# Designing a nanobody against DnaJ

The binder covers a largely helical patch on the molecular chaperone DnaJ of Caballeronia udeis, where nonpolar side chains lie among charged residues and adjoining loops.

Target: MTTLYETLSVSEDATAEEIKQAYRKAVMRWHPDRNAGQEHVARAAFLDVRHAYAILSDPAQRRVYDAVFAEEMKRQEEQRRHEEQEQAEREAAVRAAEEAEYASRVALAMRFATQGYNRDVVRGVLLAHDCSDDLACRIADSALALHVSRQSEVASAQSEEIAPETHGMQQEEDLAPTDRARSFSDIWMPFWNVLRS

Starting nanobody: EVQLVESGGGQVETGGSLRLSCQASGSIFVSLDFAWFRQRPGKEREFVATIRKIKGKTTYGSSVKGRFTISRDNAKSTVYLQMNSLKPEDTAVYYCYAVDKDIESWGQGTQVTVSS

In silico complex, binder last:
Amino acid sequence: MTTLYETLSVSEDATAEEIKQAYRKAVMRWHPDRNAGQEHVARAAFLDVRHAYAILSDPAQRRVYDAVFAEEMKRQEEQRRHEEQEQAEREAAVRAAEEAEYASRVALAMRFATQGYNRDVVRGVLLAHDCSDDLACRIADSALALHVSRQSEVASAQSEEIAPETHGMQQEEDLAPTDRARSFSDIWMPFWNVLRS
Amino acid sequence: EVQLVESGGGQVETGGSLRLSCQASGSIFVSLDFAWFRQRPGKEREFVATIRKIKGKTTYGSSVKGRFTISRDNAKSTVYLQMNSLKPEDTAVYYCYAVDKDIESWGQGTQVTVSS
């Protein structure tokens, strides 16, 4: 969008005298004597320059123009900000979907690992769920490492309950059903048996 | 919800061929990814092959690559495992596995025995 100030090649802060001198300079620049062979361009530029001066040389019309221009600039900035926000939201949604898909694959791998399946089965299950071989290997290794860590912690907790009458404590795990342990944050954090604390 | 029935197992001599079938029912076949696993005597279950639903991309376990071929026939709702150049170490129970985003299922298994 070309402003009336740009049409006269002056600052938006231009004084009335600066506007008048810029008008005179533009009229001479687009005079037919200086634009032989380009009369169509010169005529169009001359009309634009006259229009700009008619508005900007009148203080009342200049004030109206400046207000309309300020409001249009405000509207364009609001639209630009809205478009940036929409783009950021789309990018965040894509990232959230990728994170959710990764978490779903980890939860699947953990389910198979806790059922006693080996690395090769966990990897194969992930491959069947449209996981790349590289990612399947990494997730399978992580799931089995976490499963082994949980087995060690359970074994340590049972050893710490060495009091002769602790055999009835095997039902302490009803607080953490396996489907609840599949929340995204719970998969990345070792699940501790809070009954031991 | 998805039912898988394997067939085509049996006895075969070393170097022979066998084709396993896995017929799926109870779900839309074209929406499923499939895999074969096997469990050798005294061993843990291991991955054999998988076939994806969209482009039919296949992936194989290293011990069977070049000898086994997984395929699918959408019209018959069936997945196949063509096993060529069979070896005694291929003796196992072979399991079909099917999955979509919400569902997973195992077949009951079919015995394959490769004699010397």

The target's helices contribute L108, R111, F112, D120, V121, G124, V125, L127 and A128, and its loops add Y117, N118, H129, D130 and C131. Numbering is sequential, not by an antibody scheme.

All structures and effects on binding here come from computation, not experiment. Each variant is compared with the parent sequence, the best design so far.

## 1. Y97->W

The binder's Y97, in CDR3, rests against the target's F112, V125 and A128 and hydrogen-bonds to H129. Predicted affinity for Y97->W is down. The variant has no reliable pose, so crowding by the larger ring is only a guess.

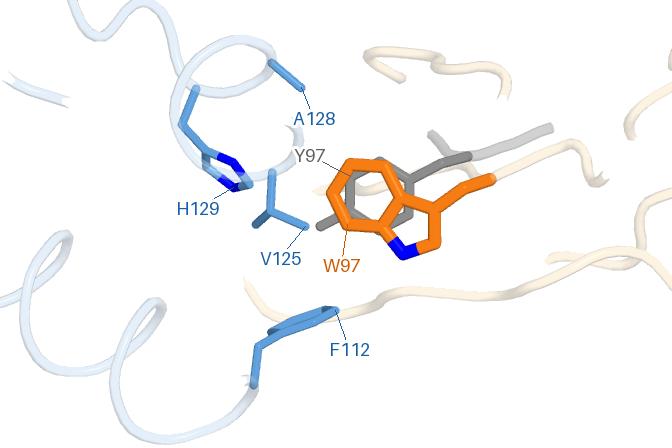
Y97->W with target F112, V125, A128 and H129, showing the old side chain in gray, the new in orange and the target in blue. Each close-up shows one of several predicted models, with close polar atoms joined by dashes; the discussion ignores those that don't recur across predictions.

## 2. R52->I + Y97->R

The binder's R52, in CDR2, forms a salt bridge with target D130 and a hydrogen bond to the C131 backbone, while Y97 sits as before. Should both be replaced, predicted recognition deteriorates. Again no trustworthy pose emerges. A charge may suit the nonpolar surroundings of position 97 poorly, but the substitutions cannot be separated.

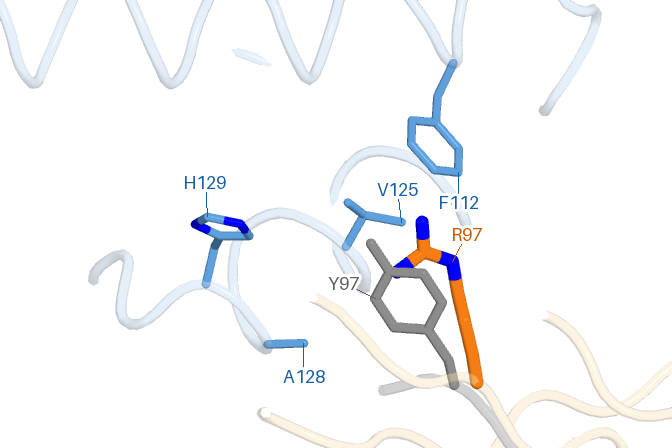
Y97->R with target F112, V125, A128 and H129.

## 3. D100->N

The binder's D100, in CDR3, only grazes target H129. In the D100->N variant, predicted recognition is better, and it becomes the parent sequence. Asparagine makes the same marginal contact, so contacts do not explain the gain, though removing a negative charge may help.

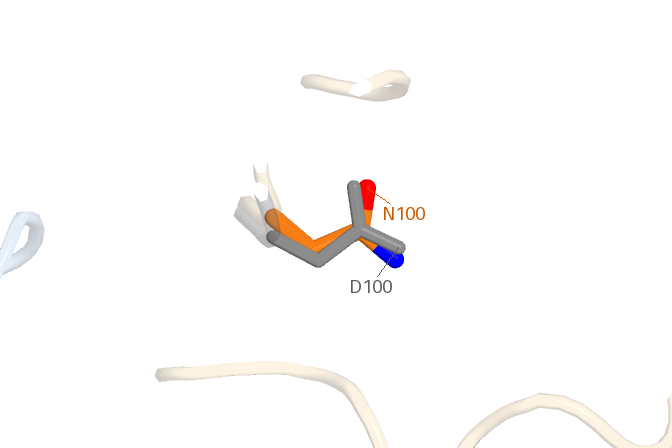
D100->N, with no target residue close enough to draw.

## 4. D33->N

The binder's D33, in CDR1, leans on target A128. D33->N renders the binder stickier in the model and is carried forward. N33 hydrogen-bonds to the A128 backbone and to D130, although the binder's T50 loses its packing against L127. The likely reason is that an amide can donate hydrogen bonds, whereas a carboxylate would repel D130.

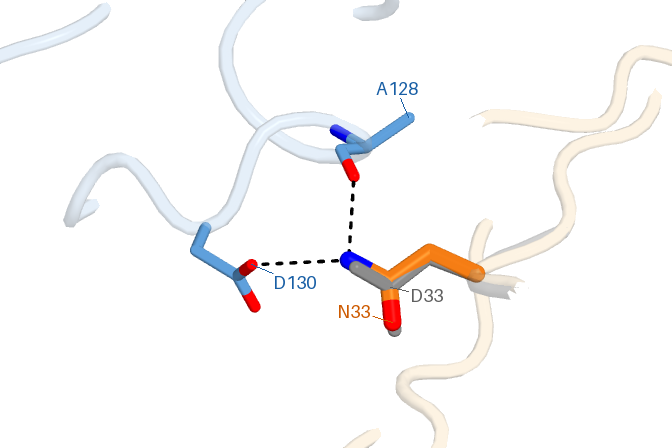
D33->N with target A128 and D130, the old binder laid onto the new pose.

## 5. K57->R

The binder's K57, in CDR2, has no lasting contact with the target. The computed call for K57->R is flat, so the parent sequence stays. Arginine keeps the charge and finds no partner either.

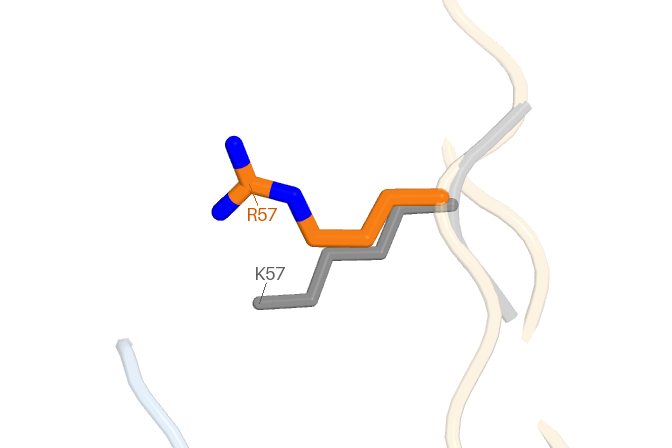
K57->R, with no target residue close enough to draw.

## 6. R52->L + K101->P

The binder's R52 now hydrogen-bonds to the backbones of target L127 and C131 and lies against D130; K101, in CDR3, has no regular partner. If both substitutions are applied, predicted binding stays about level, and neither is kept. L52 meets A128 and D130, P101 stays uninvolved, and the binder's N33 loses its bond to D130. New packing may offset the lost hydrogen bonds.

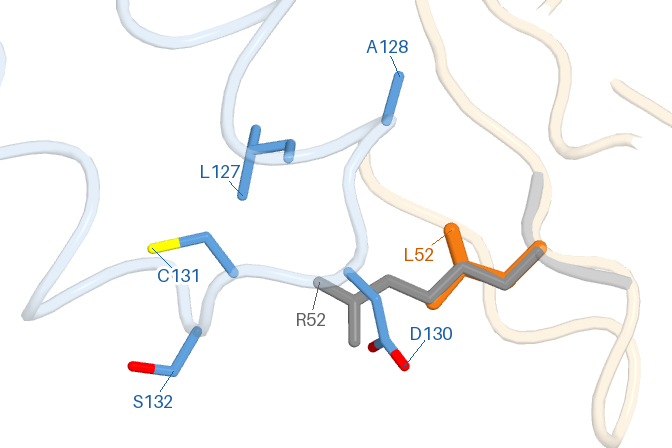
R52->L with target L127, A128, D130 and C131.

## 7. Y97->I + V99->Q

The binder's Y97 touches target V125 and A128 and bonds to H129, while its CDR3 neighbour V99 sits against A128 and H129. Predicted affinity for this pair is down. The pose shifts: I97 meets F112, Q99 hydrogen-bonds to H129 and the V125 backbone, and N33 loses D130. The new bonds apparently fail to repay the disturbance, for which either substitution could be responsible.

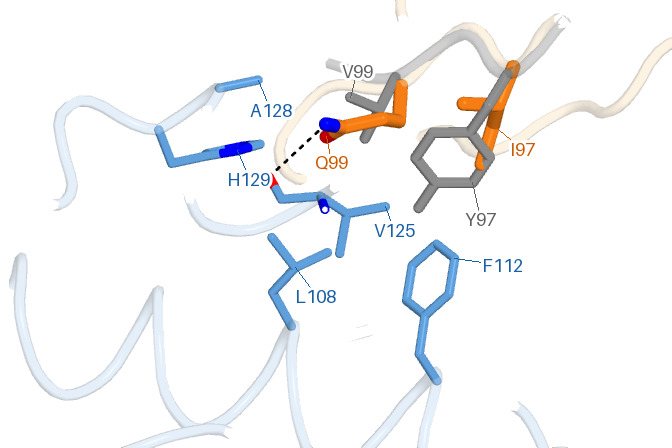
Y97->I + V99->Q with target F112, V125, A128 and H129, the old binder laid onto the new pose.

## 8. T50->S + E104->M

The binder's T50, in CDR2, brushes target L127 and A128; E104, in CDR3, forms a salt bridge with R111 and touches F112. Should both change, predicted recognition deteriorates sharply. S50 only skims L127, and M104 lies against L108 and R111 with no salt bridge. Losing either the charge pair or threonine's methyl group could be costly.

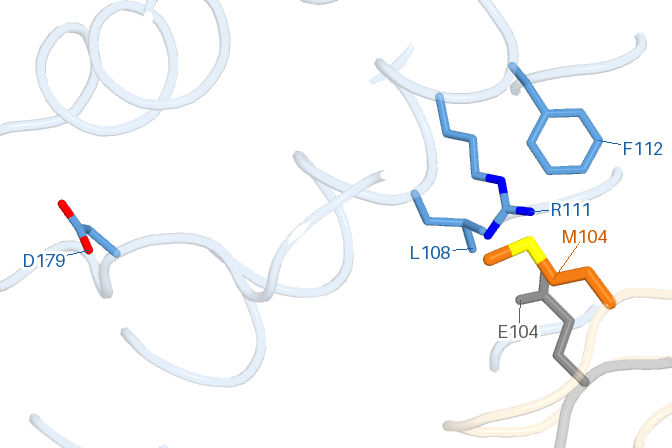
E104->M with target L108, R111 and F112.

## 9. R52->L

Here the binder's R52, bonded to the target's L127 and C131 backbones, changes alone. In this variant, predicted recognition is essentially intact, and the parent sequence stands. Leucine again contacts A128 and D130 while N33 loses its D130 bond, suggesting that arginine's hydrogen bonds are replaceable.

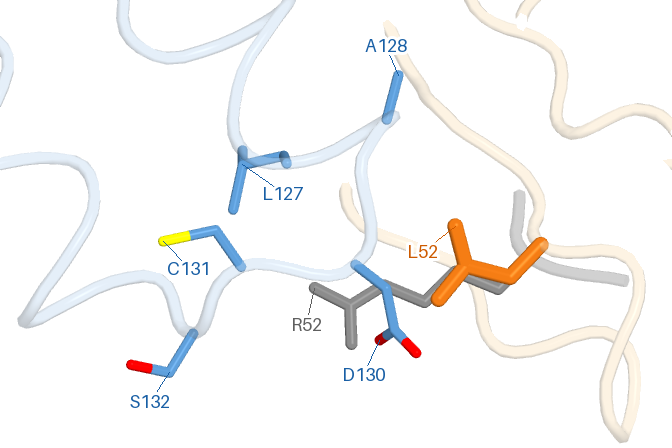
R52->L with target L127, A128, D130 and C131.

## 10. R52->L + D102->L

The binder's R52 starts from the same backbone bonds, and D102, in CDR3, makes no consistent target contact. The pair renders the modelled binder about as sticky as before and is not kept. L52 settles against A128 and D130, while L102 finds no partner. Removing a CDR3 negative charge is evidently no general recipe.

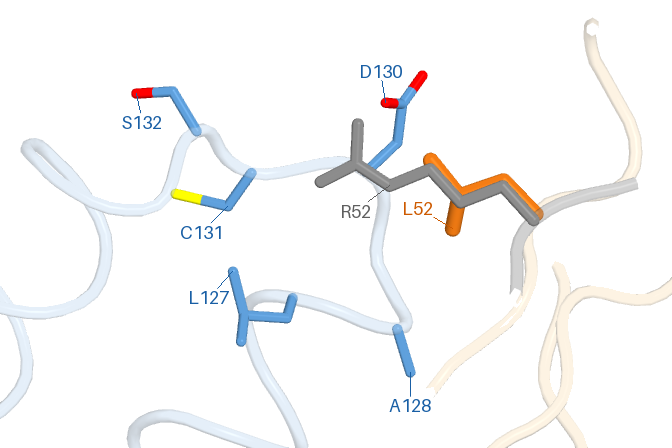
R52->L beside target L127, A128, D130 and C131.

## 11. T50->S + E104->D

The binder's T50 lightly touches target L127 and A128, and E104 engages R111 and F112. The computed call for this pair is steeply down. D104 keeps the salt bridge but leaves F112, S50 skims L127, and the binder's T59 and Y97 lose their L127 contact and H129 bond, respectively. Suspicion falls on T50->S, shared with variant 8, though it is never tested alone.

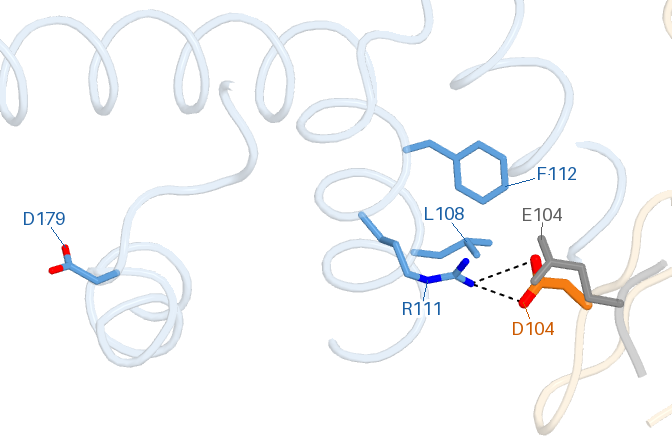
E104->D with target L108, R111 and F112.

## 12. V99->I + E104->D

The binder's V99 contacts target A128 and H129, and E104 again engages R111 and F112. If both substitutions are applied, predicted binding goes up, giving a new parent sequence. I99 additionally reaches L108, D104 holds the salt bridge, and T50 regains its packing against L127. Isoleucine may fill the nonpolar space better, but neither substitution can claim the gain alone. Aspartate is acceptable here, which further implicates T50->S in variant 11.

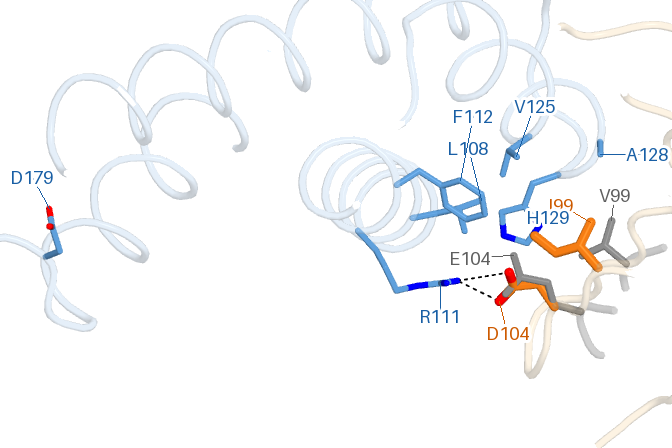
V99->I + E104->D with target L108, R111, F112, A128 and H129.

## 13. Y97->F

In this parent sequence, the binder's Y97 rests against target F112, V125 and A128 without bonding to H129. Predicted affinity for Y97->F is about flat, so tyrosine stays. Phenylalanine retains F112 and V125, suggesting that the ring matters more than the hydroxyl.

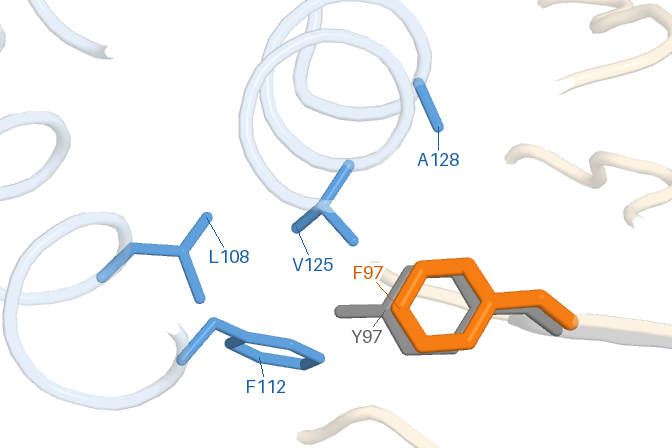
Y97->F with target L108, F112, V125 and A128.

## 14. A35->D + Y97->M

The binder's A35, in CDR1, just reaches target A128, and Y97 lies against F112, V125 and A128. Should both be replaced, predicted recognition deteriorates. M97 keeps F112 and V125, while D35 grazes G124, V125 and A128. The binder's F37, N33 and E44 lose their contact with V125 and bonds to D130 and N118, respectively. A charge beside nonpolar surface, the missing ring, or both may be responsible.

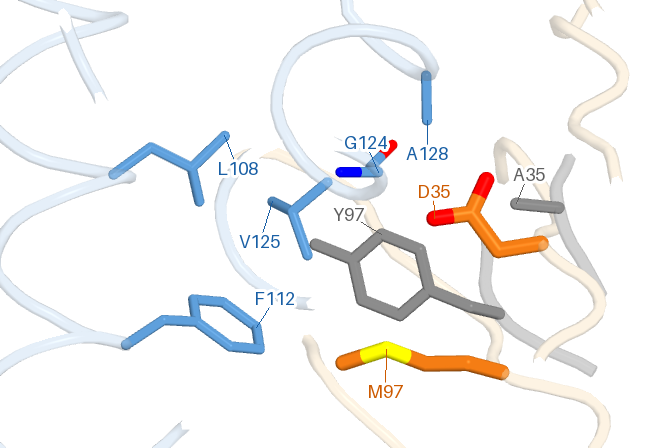
A35->D + Y97->M with target F112, G124, V125 and A128.

## 15. Y97->D

The binder's Y97, against target F112, V125 and A128, now changes alone. In the Y97->D variant, predicted recognition is far poorer. Aspartate scarcely reaches F112 and V125, and the same F37, N33 and E44 interactions disappear. A short, charged side chain probably leaves this nonpolar site underfilled.

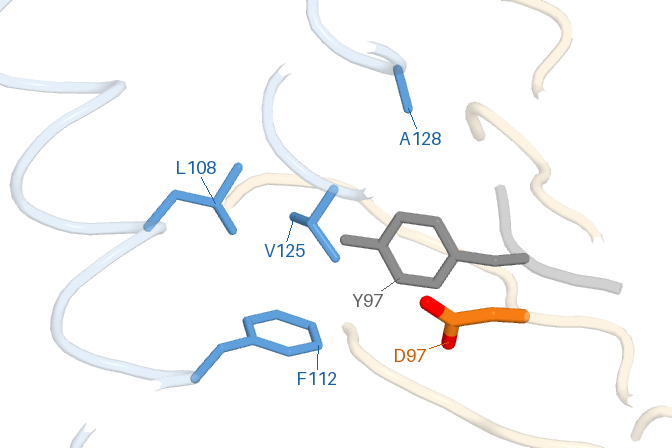
Y97->D with target L108, F112, V125 and A128.

## 16. Y97->K

The starting point is again the binder's Y97 against target F112, V125 and A128. Y97->K renders the binder far less sticky in the model. Lysine still contacts F112 and V125, but the binder's F37 loses V125, I99 loses L108, and N33 loses D130. The site seems to disfavor charge of either sign, even on a long side chain.

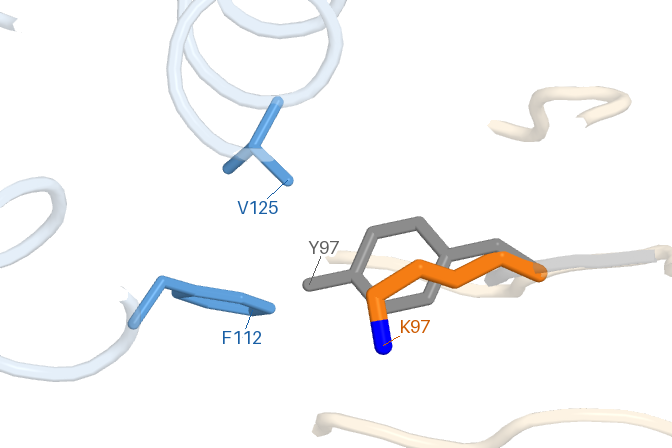
Y97->K with target F112 and V125, the old binder laid onto the new pose.

## What this target wants

The best design is variant 12, carrying D33->N + V99->I + D100->N + E104->D. Its predicted binding is far better than the starting design's, with moderate confidence in the modelled interface.

Final nanobody: EVQLVESGGGQVETGGSLRLSCQASGSIFVSLNFAWFRQRPGKEREFVATIRKIKGKTTYGSSVKGRFTISRDNAKSTVYLQMNSLKPEDTAVYYCYAINKDIDSWGQGTQVTVSS

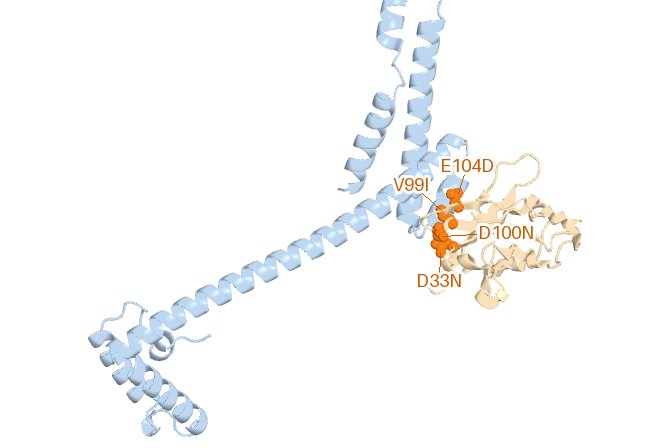
The final complex, with the target in pale blue, the binder in pale orange and side chains that differ from the start as orange spheres.

The predictions favor a nonpolar centre with polar partners around it. On the binder, position 97 does best with tyrosine or phenylalanine against target F112 and V125. Isoleucine at 99, reaching L108, A128 and H129, works together with aspartate at 104, which pairs with R111. Asparagine is preferred to aspartate at 33, where it bonds to A128 and D130, and at 100, for less clear reasons. Position 52 accepts arginine or leucine, and the substitutions tried at 57, 101 and 102 make little difference.

The binder's framework supplies the rest, untested by substitution: F37, F47 and W106 cover nonpolar surface, while E44 and R45 bond to target N118. The predictions argue against tryptophan or a charge at 97 and, less directly, against shortening T50 beside target L127 to serine.